# Side-chain changes in a minibinder against a Lactiplantibacillus HTH domain-containing protein

A helical arginine stood out among the leucines and isoleucines of the binding site on the target, an HTH domain-containing protein from Lactiplantibacillus. A 64-residue minibinder met this site through its first and third helices. Structures and outcomes were computed rather than measured, so every statement about binding is a prediction.

Target sequence: MLNSRELRIILLLQEHDLSGEDLAALLETSRRTVVRDIARINGLLRSESIGSIKSVKKYHLLVLNRANLNRLLTQSNHESVLVLLNLLVSPNITMGELIERTFMSRQSIMNCIEKINRQYAKILKIRLRPRIGISVSVNHISKIDILAALISDDRQLVEKRFKLINQSEDLAKIRMIVKQQIPEKCLII

Starting binder: SEKIKEYLRQSFKSLEILGPSENFPEKRKIFDELLEKGKFEEAYKVLEEVLEEALEAIKKWLNQ

Each step altered the parent sequence, meaning the best binder up to that point, and was compared with it.

## 1. L15F

L15F, in helix 1, was computed to be strongly unfavorable. The leucine had packed against target I144, whereas the phenylalanine variant could not be placed reliably. A rigid ring may have been too bulky here.

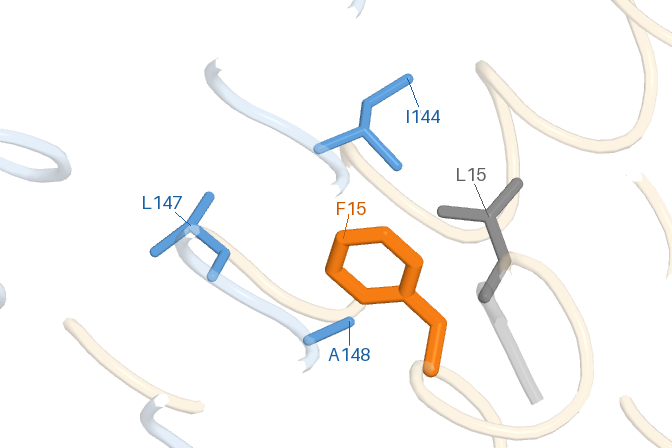
L15F beside target I144, L147 and A148, with the old side chain gray, the new one orange and target residues blue. Throughout, dashed lines are the polar contacts of just the one model drawn; some don't hold up in repeat predictions, and the text doesn't count them.

## 2. S11L

S11L, also in helix 1, was expected to hurt binding severely. The serine had hydrogen-bonded to target R161, and the variant had no dependable binding position. Leucine is larger and has no hydroxyl, and either difference could have been responsible.

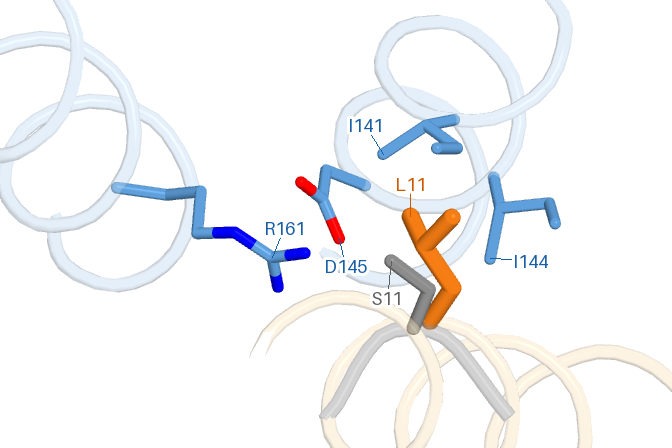
S11L overlaid on the parent pose, near target I141, D145 and R161.

## 3. F40N and E48Y

Together, F40N and E48Y in helix 3 were computed to be unfavorable. Binder F40 had rested on target Q181, and E48 on target H140. The variant's placement was uncertain, and the cost of removing one ring could not be separated from that of adding another.

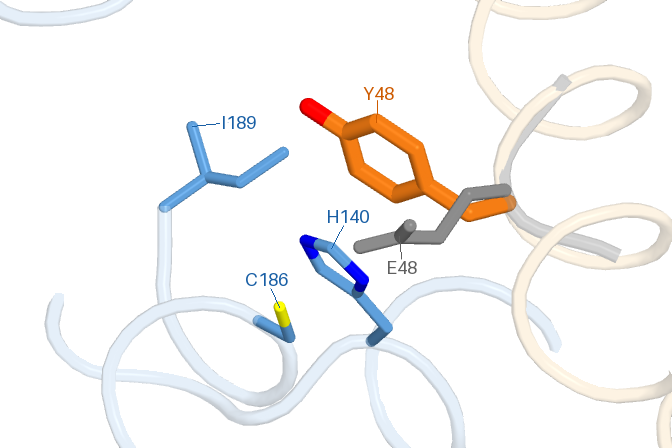
E48Y overlaid on the parent pose, near target H140, C186 and I189.

## 4. Q10D

Q10D, in helix 1, was expected to hurt. The glutamine had only grazed target R161, while the aspartate formed a salt bridge with it. However, binder K3 lost its packing on target I174, and binder I4 its packing on target I177 and V178. The charge pair brought no net gain, perhaps partly because aspartate tends to destabilize a helix.

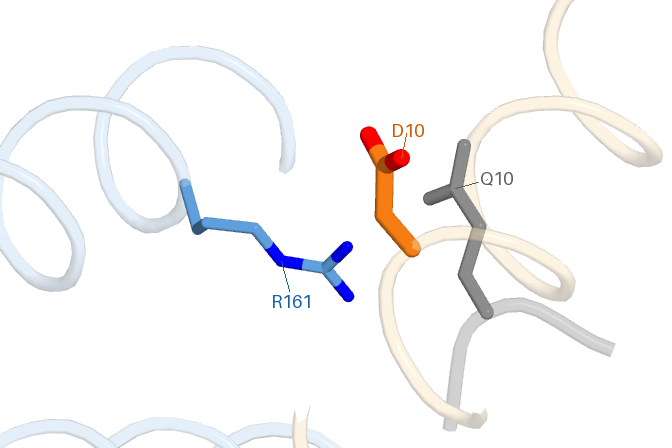
Q10D beside target R161.

## 5. Y7A and K59M

Combining Y7A in helix 1 with K59M in helix 3 was computed to be highly unfavorable. The tyrosine had packed on target I141, R161 and I165, with a backbone hydrogen bond to R161. The lysine had touched target V89, near the like charge of R101. No reliable complex emerged. Losing the ring plausibly outweighed any relief of repulsion, although neither change was tested alone.

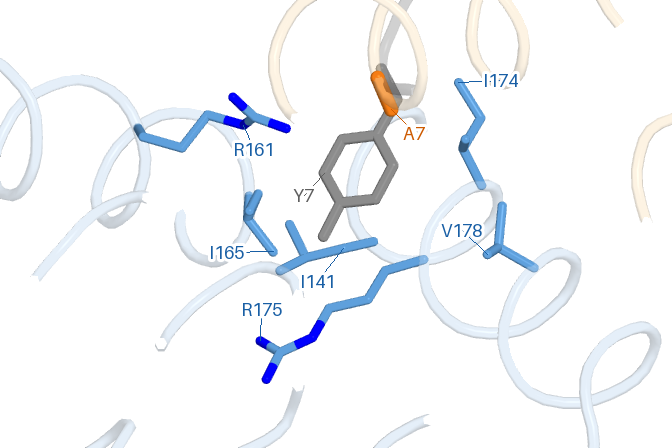
Y7A overlaid on the parent pose, among target I141, R161, I165 and I174.

## 6. L62Y

A large penalty came with L62Y, near the end of helix 3, which was expected to hurt. The leucine had lain against target L85 and N86, and the model could not position the tyrosine variant with confidence. That patch may have suited a compact aliphatic group better than a long, polar-tipped ring.

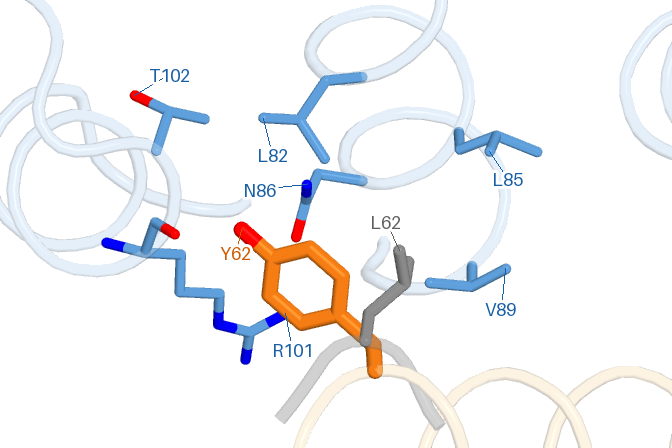
L62Y overlaid on the parent pose, near target L85, N86 and V89.

## 7. L15Y

L15Y, in helix 1, was computed to be unfavorable, though less so than L15F. The leucine's contact with target I144 again gave way to an uncertain placement. The two results suggested limited room for an aromatic ring, but did not explain why tyrosine cost less.

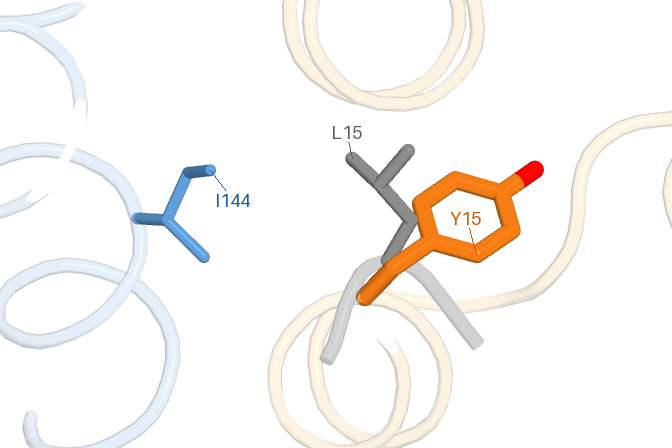
L15Y beside target I144.

## 8. Y44H and L47Q

Y44H and L47Q, both in helix 3, were computed to be roughly neutral. The tyrosine had hydrogen-bonded to target H140 and the C186 backbone, and packed on both residues as well as I182 and L187. The histidine lay on target I141 and I177 instead. Binder L47 had packed on target I144, whereas the glutamine merely brushed I141.

Binder S1 and I4 gained contacts around target D170 and K173, while binder K3 and I4 lost packing around target I174 to V178. These exchanges may have balanced out. The starting binder remained the parent sequence.

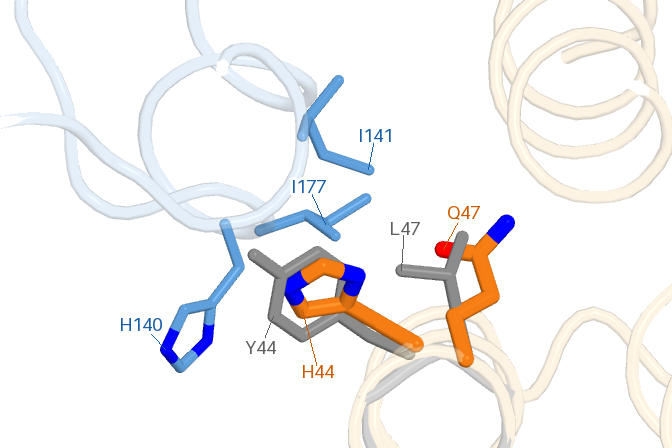
Y44H and L47Q near target H140, I141 and I177, with the old binder overlaid on the new pose.

## 9. S14T

S14T, in helix 1, was computed to be strongly favorable. The serine had hydrogen-bonded to target D145, whereas the threonine packed on target I144, probably using its extra methyl group. The binder shifted, bringing its L51 against target K143 and giving up the same K3 and I4 packing lost in step 4. Improved seating around target I144 was a plausible source of the gain. This variant became the parent sequence.

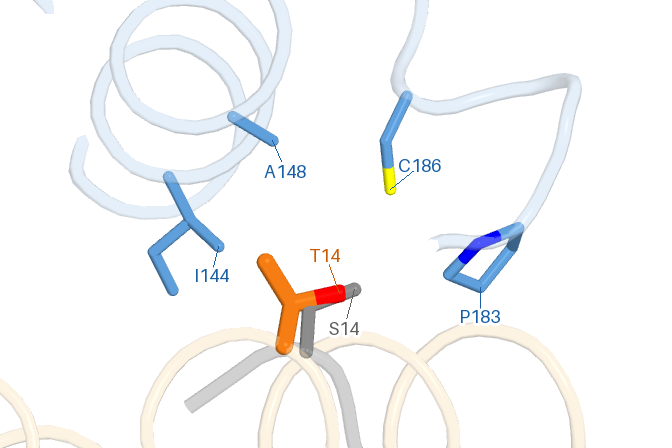
S14T near target I144 and A148, with the old binder overlaid on the new pose.

## 10. Y7I and L55Y

Y7I in helix 1, paired with L55Y in helix 3, was expected to hurt considerably. Binder Y7 had packed on target I141 and K185, and the isoleucine reached only I141. At position 55, tyrosine kept the leucine's packing on target V89 and K143 and added a hydrogen bond to K143. Binder I58 gained target L147 and I151, while binder L51 lost K143. As in step 5, shrinking residue 7 was a possible cause, but it was not isolated.

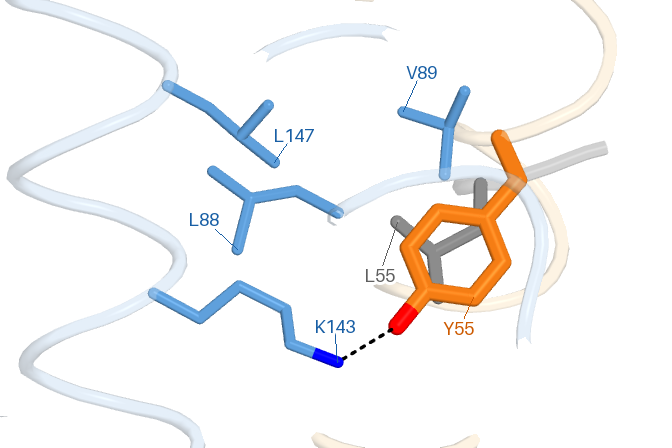
L55Y among target L88, V89, K143 and L147.

## 11. L51M and L62N

The helix 3 pair L51M and L62N was computed to be very unfavorable. Binder L51 had packed on target H140 and K143, while L62 had packed on target L85 and made a backbone hydrogen bond to K160. The variant found no trustworthy position. Polar asparagine probably covered L85 poorly, though the more flexible methionine could also have contributed.

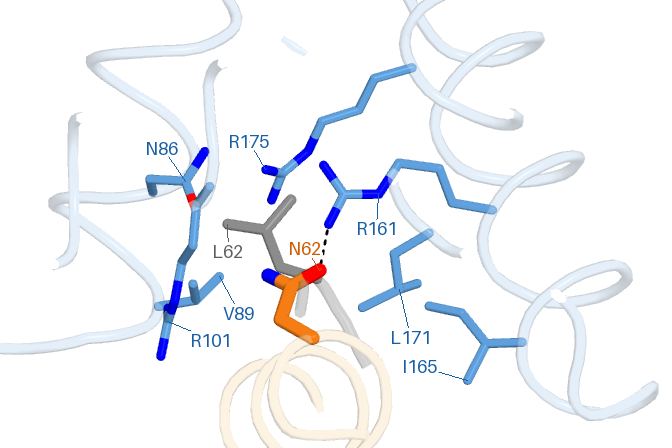
L62N with target residues including N86, V89 and R101.

## 12. I58L and W61V

I58L and W61V, in helix 3, were together expected to hurt badly. Residue 58 touched target V89 before and after. The tryptophan had packed on target I151, K160 and R161, whereas the valine met target Q14 and E15 in a shifted complex. Binder T14 lost target I144 and binder E48 lost target H140, despite new contacts from binder I4 and Q10. Removing the broad indole may have unseated the binder, although I58L could have shared the blame.

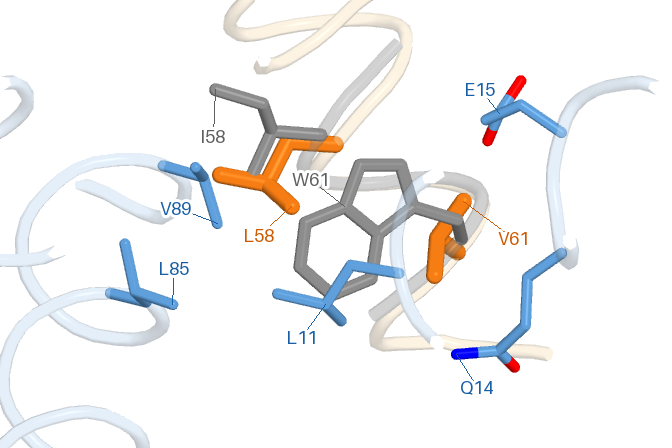
W61V and I58L near target Q14, E15 and V89, with the old binder overlaid on the new pose.

## 13. K3E and T14N

K3E and T14N, both in helix 1, were expected to help. The lysine had made no stable contact in the parent sequence. The glutamate hydrogen-bonded to target S168 and packed on D170 and L171, despite sharing the charge of D170. At position 14, asparagine traded packing on target I144 for a hydrogen bond to D145 and packing on A148 and L157.

Binder Y7, L8 and I17 gained contacts with target R161, I174 and A148, respectively, while binder L51 lost target K143. Fuller engagement of helix 1 probably explained the gain, which could not be assigned to either change alone. Both entered the parent sequence.

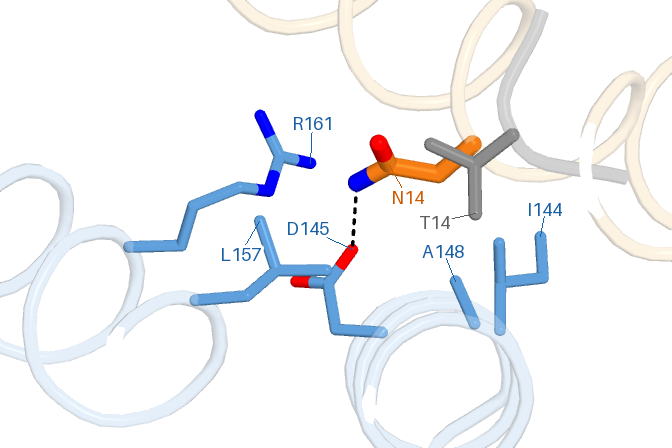
T14N near target I144, D145, A148 and L157, with the old binder overlaid on the new pose.

## 14. S11Q

S11Q, in helix 1, was computed to be sharply unfavorable. The serine had still been hydrogen-bonded to target R161, and the glutamine variant could not be placed with any certainty. Because glutamine can also form hydrogen bonds, this result and step 2 pointed to a size limit.

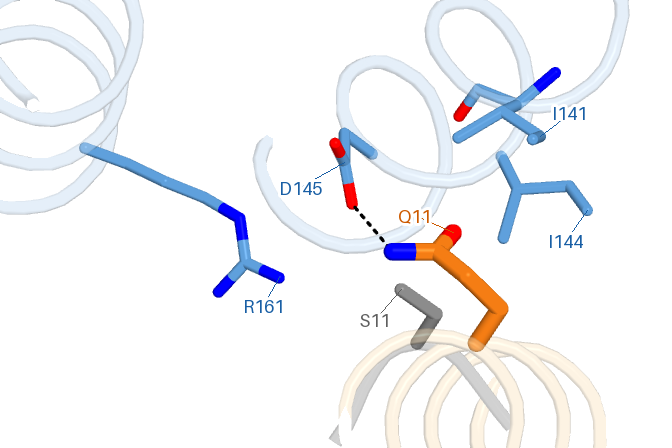
S11Q among target I141, I144, D145 and R161.

## 15. I4F and F40A

I4F in helix 1, together with F40A in helix 3, was expected to hurt. The new phenylalanine kept the isoleucine's contact with target I174 and added K173. Binder F40 had packed on that same lysine, whereas alanine made no lasting contact. Binder I58 also lost target L147. The new ring apparently did not make up for these losses.

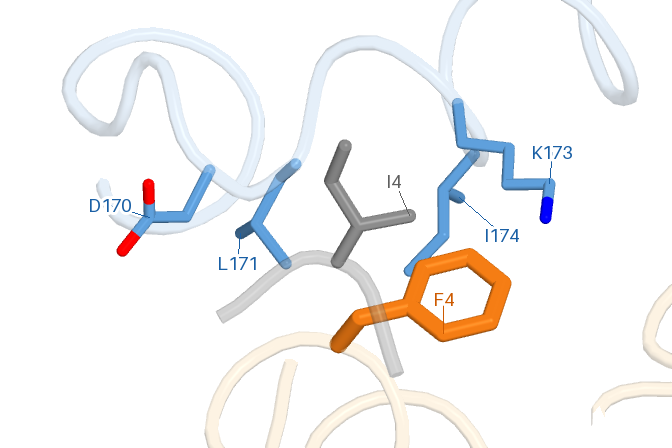
I4F near target D170, L171, K173 and I174.

## 16. E48D and L51F

In helix 3, E48D with L51F was computed to be unfavorable. The glutamate had packed on target H140 and hydrogen-bonded to it and to Q181, while the shorter aspartate kept only the H140 bond. Phenylalanine extended the leucine's packing on target H140 and I144 to K143 and L147. Binder I4 and P20 gained contacts, but binder E3, Y7 and L18 lost target D170, L164 and A148, respectively. The added bulk may have disturbed helix 1, though the shorter acid could also have mattered.

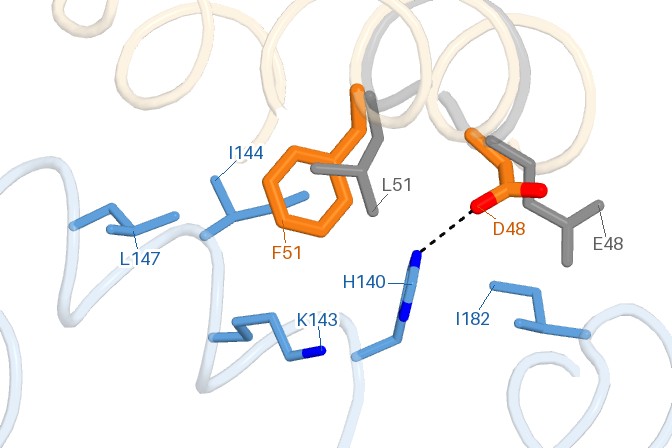
L51F and E48D near target H140, K143, I144 and L147, with the old binder overlaid on the new pose.

## 17. E48R

E48R, in helix 3, was expected to make little difference. Arginine lost the glutamate's hydrogen bond to target H140, but still packed on it and bonded to target Q181. Reach therefore seemed to matter more than charge. The parent sequence was retained.

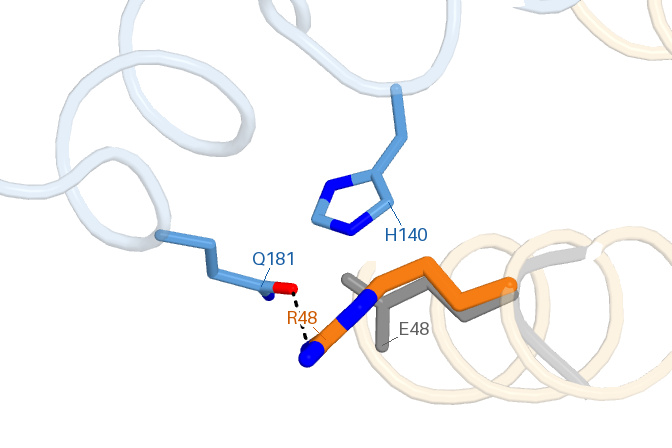
E48R beside target H140 and Q181.

## What the predictions favored

The best design came from step 13. It differed from the start by K3E and S14N, was predicted to bind far better, and had a confidently modeled interface.

Final binder: SEEIKEYLRQSFKNLEILGPSENFPEKRKIFDELLEKGKFEEAYKVLEEVLEEALEAIKKWLNQ

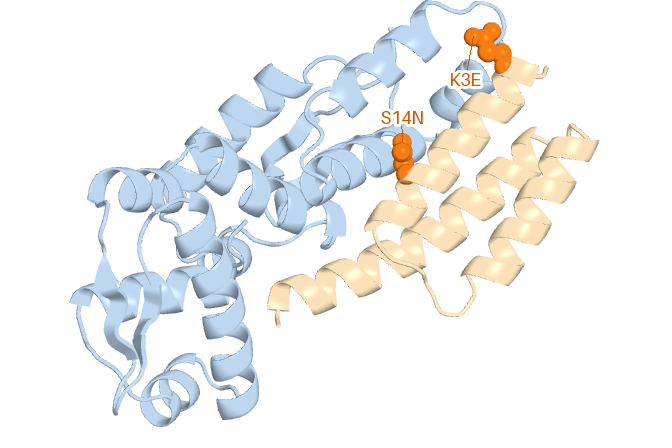
The final complex, with the target pale blue, the binder pale orange and the changed side chains as orange spheres.

In helix 1, the predictions favored a small serine at position 11 for target R161, and leucine rather than a ring at 15 for target I144. Position 14 gained with threonine, and again with asparagine when accompanied by E3. Binder Y7 covered the hydrophobic patch around target I141, I165 and I174, and both variants that shrank it fared poorly, though each carried a second change.

In helix 3, the favored design kept aliphatic L51, L55, I58 and L62 along target I144, V89, L147 and L85, together with W61. Position 48 accepted a long polar side chain of either charge, and positions 44 and 47 jointly tolerated histidine and glutamine.

The predictions argued against larger residues at 11, aromatics at 15, tyrosine at 62 and aspartate at 10, even though that aspartate formed a salt bridge. Overall, they favored modest side chains that helped seat the helices over bulk added for local contacts.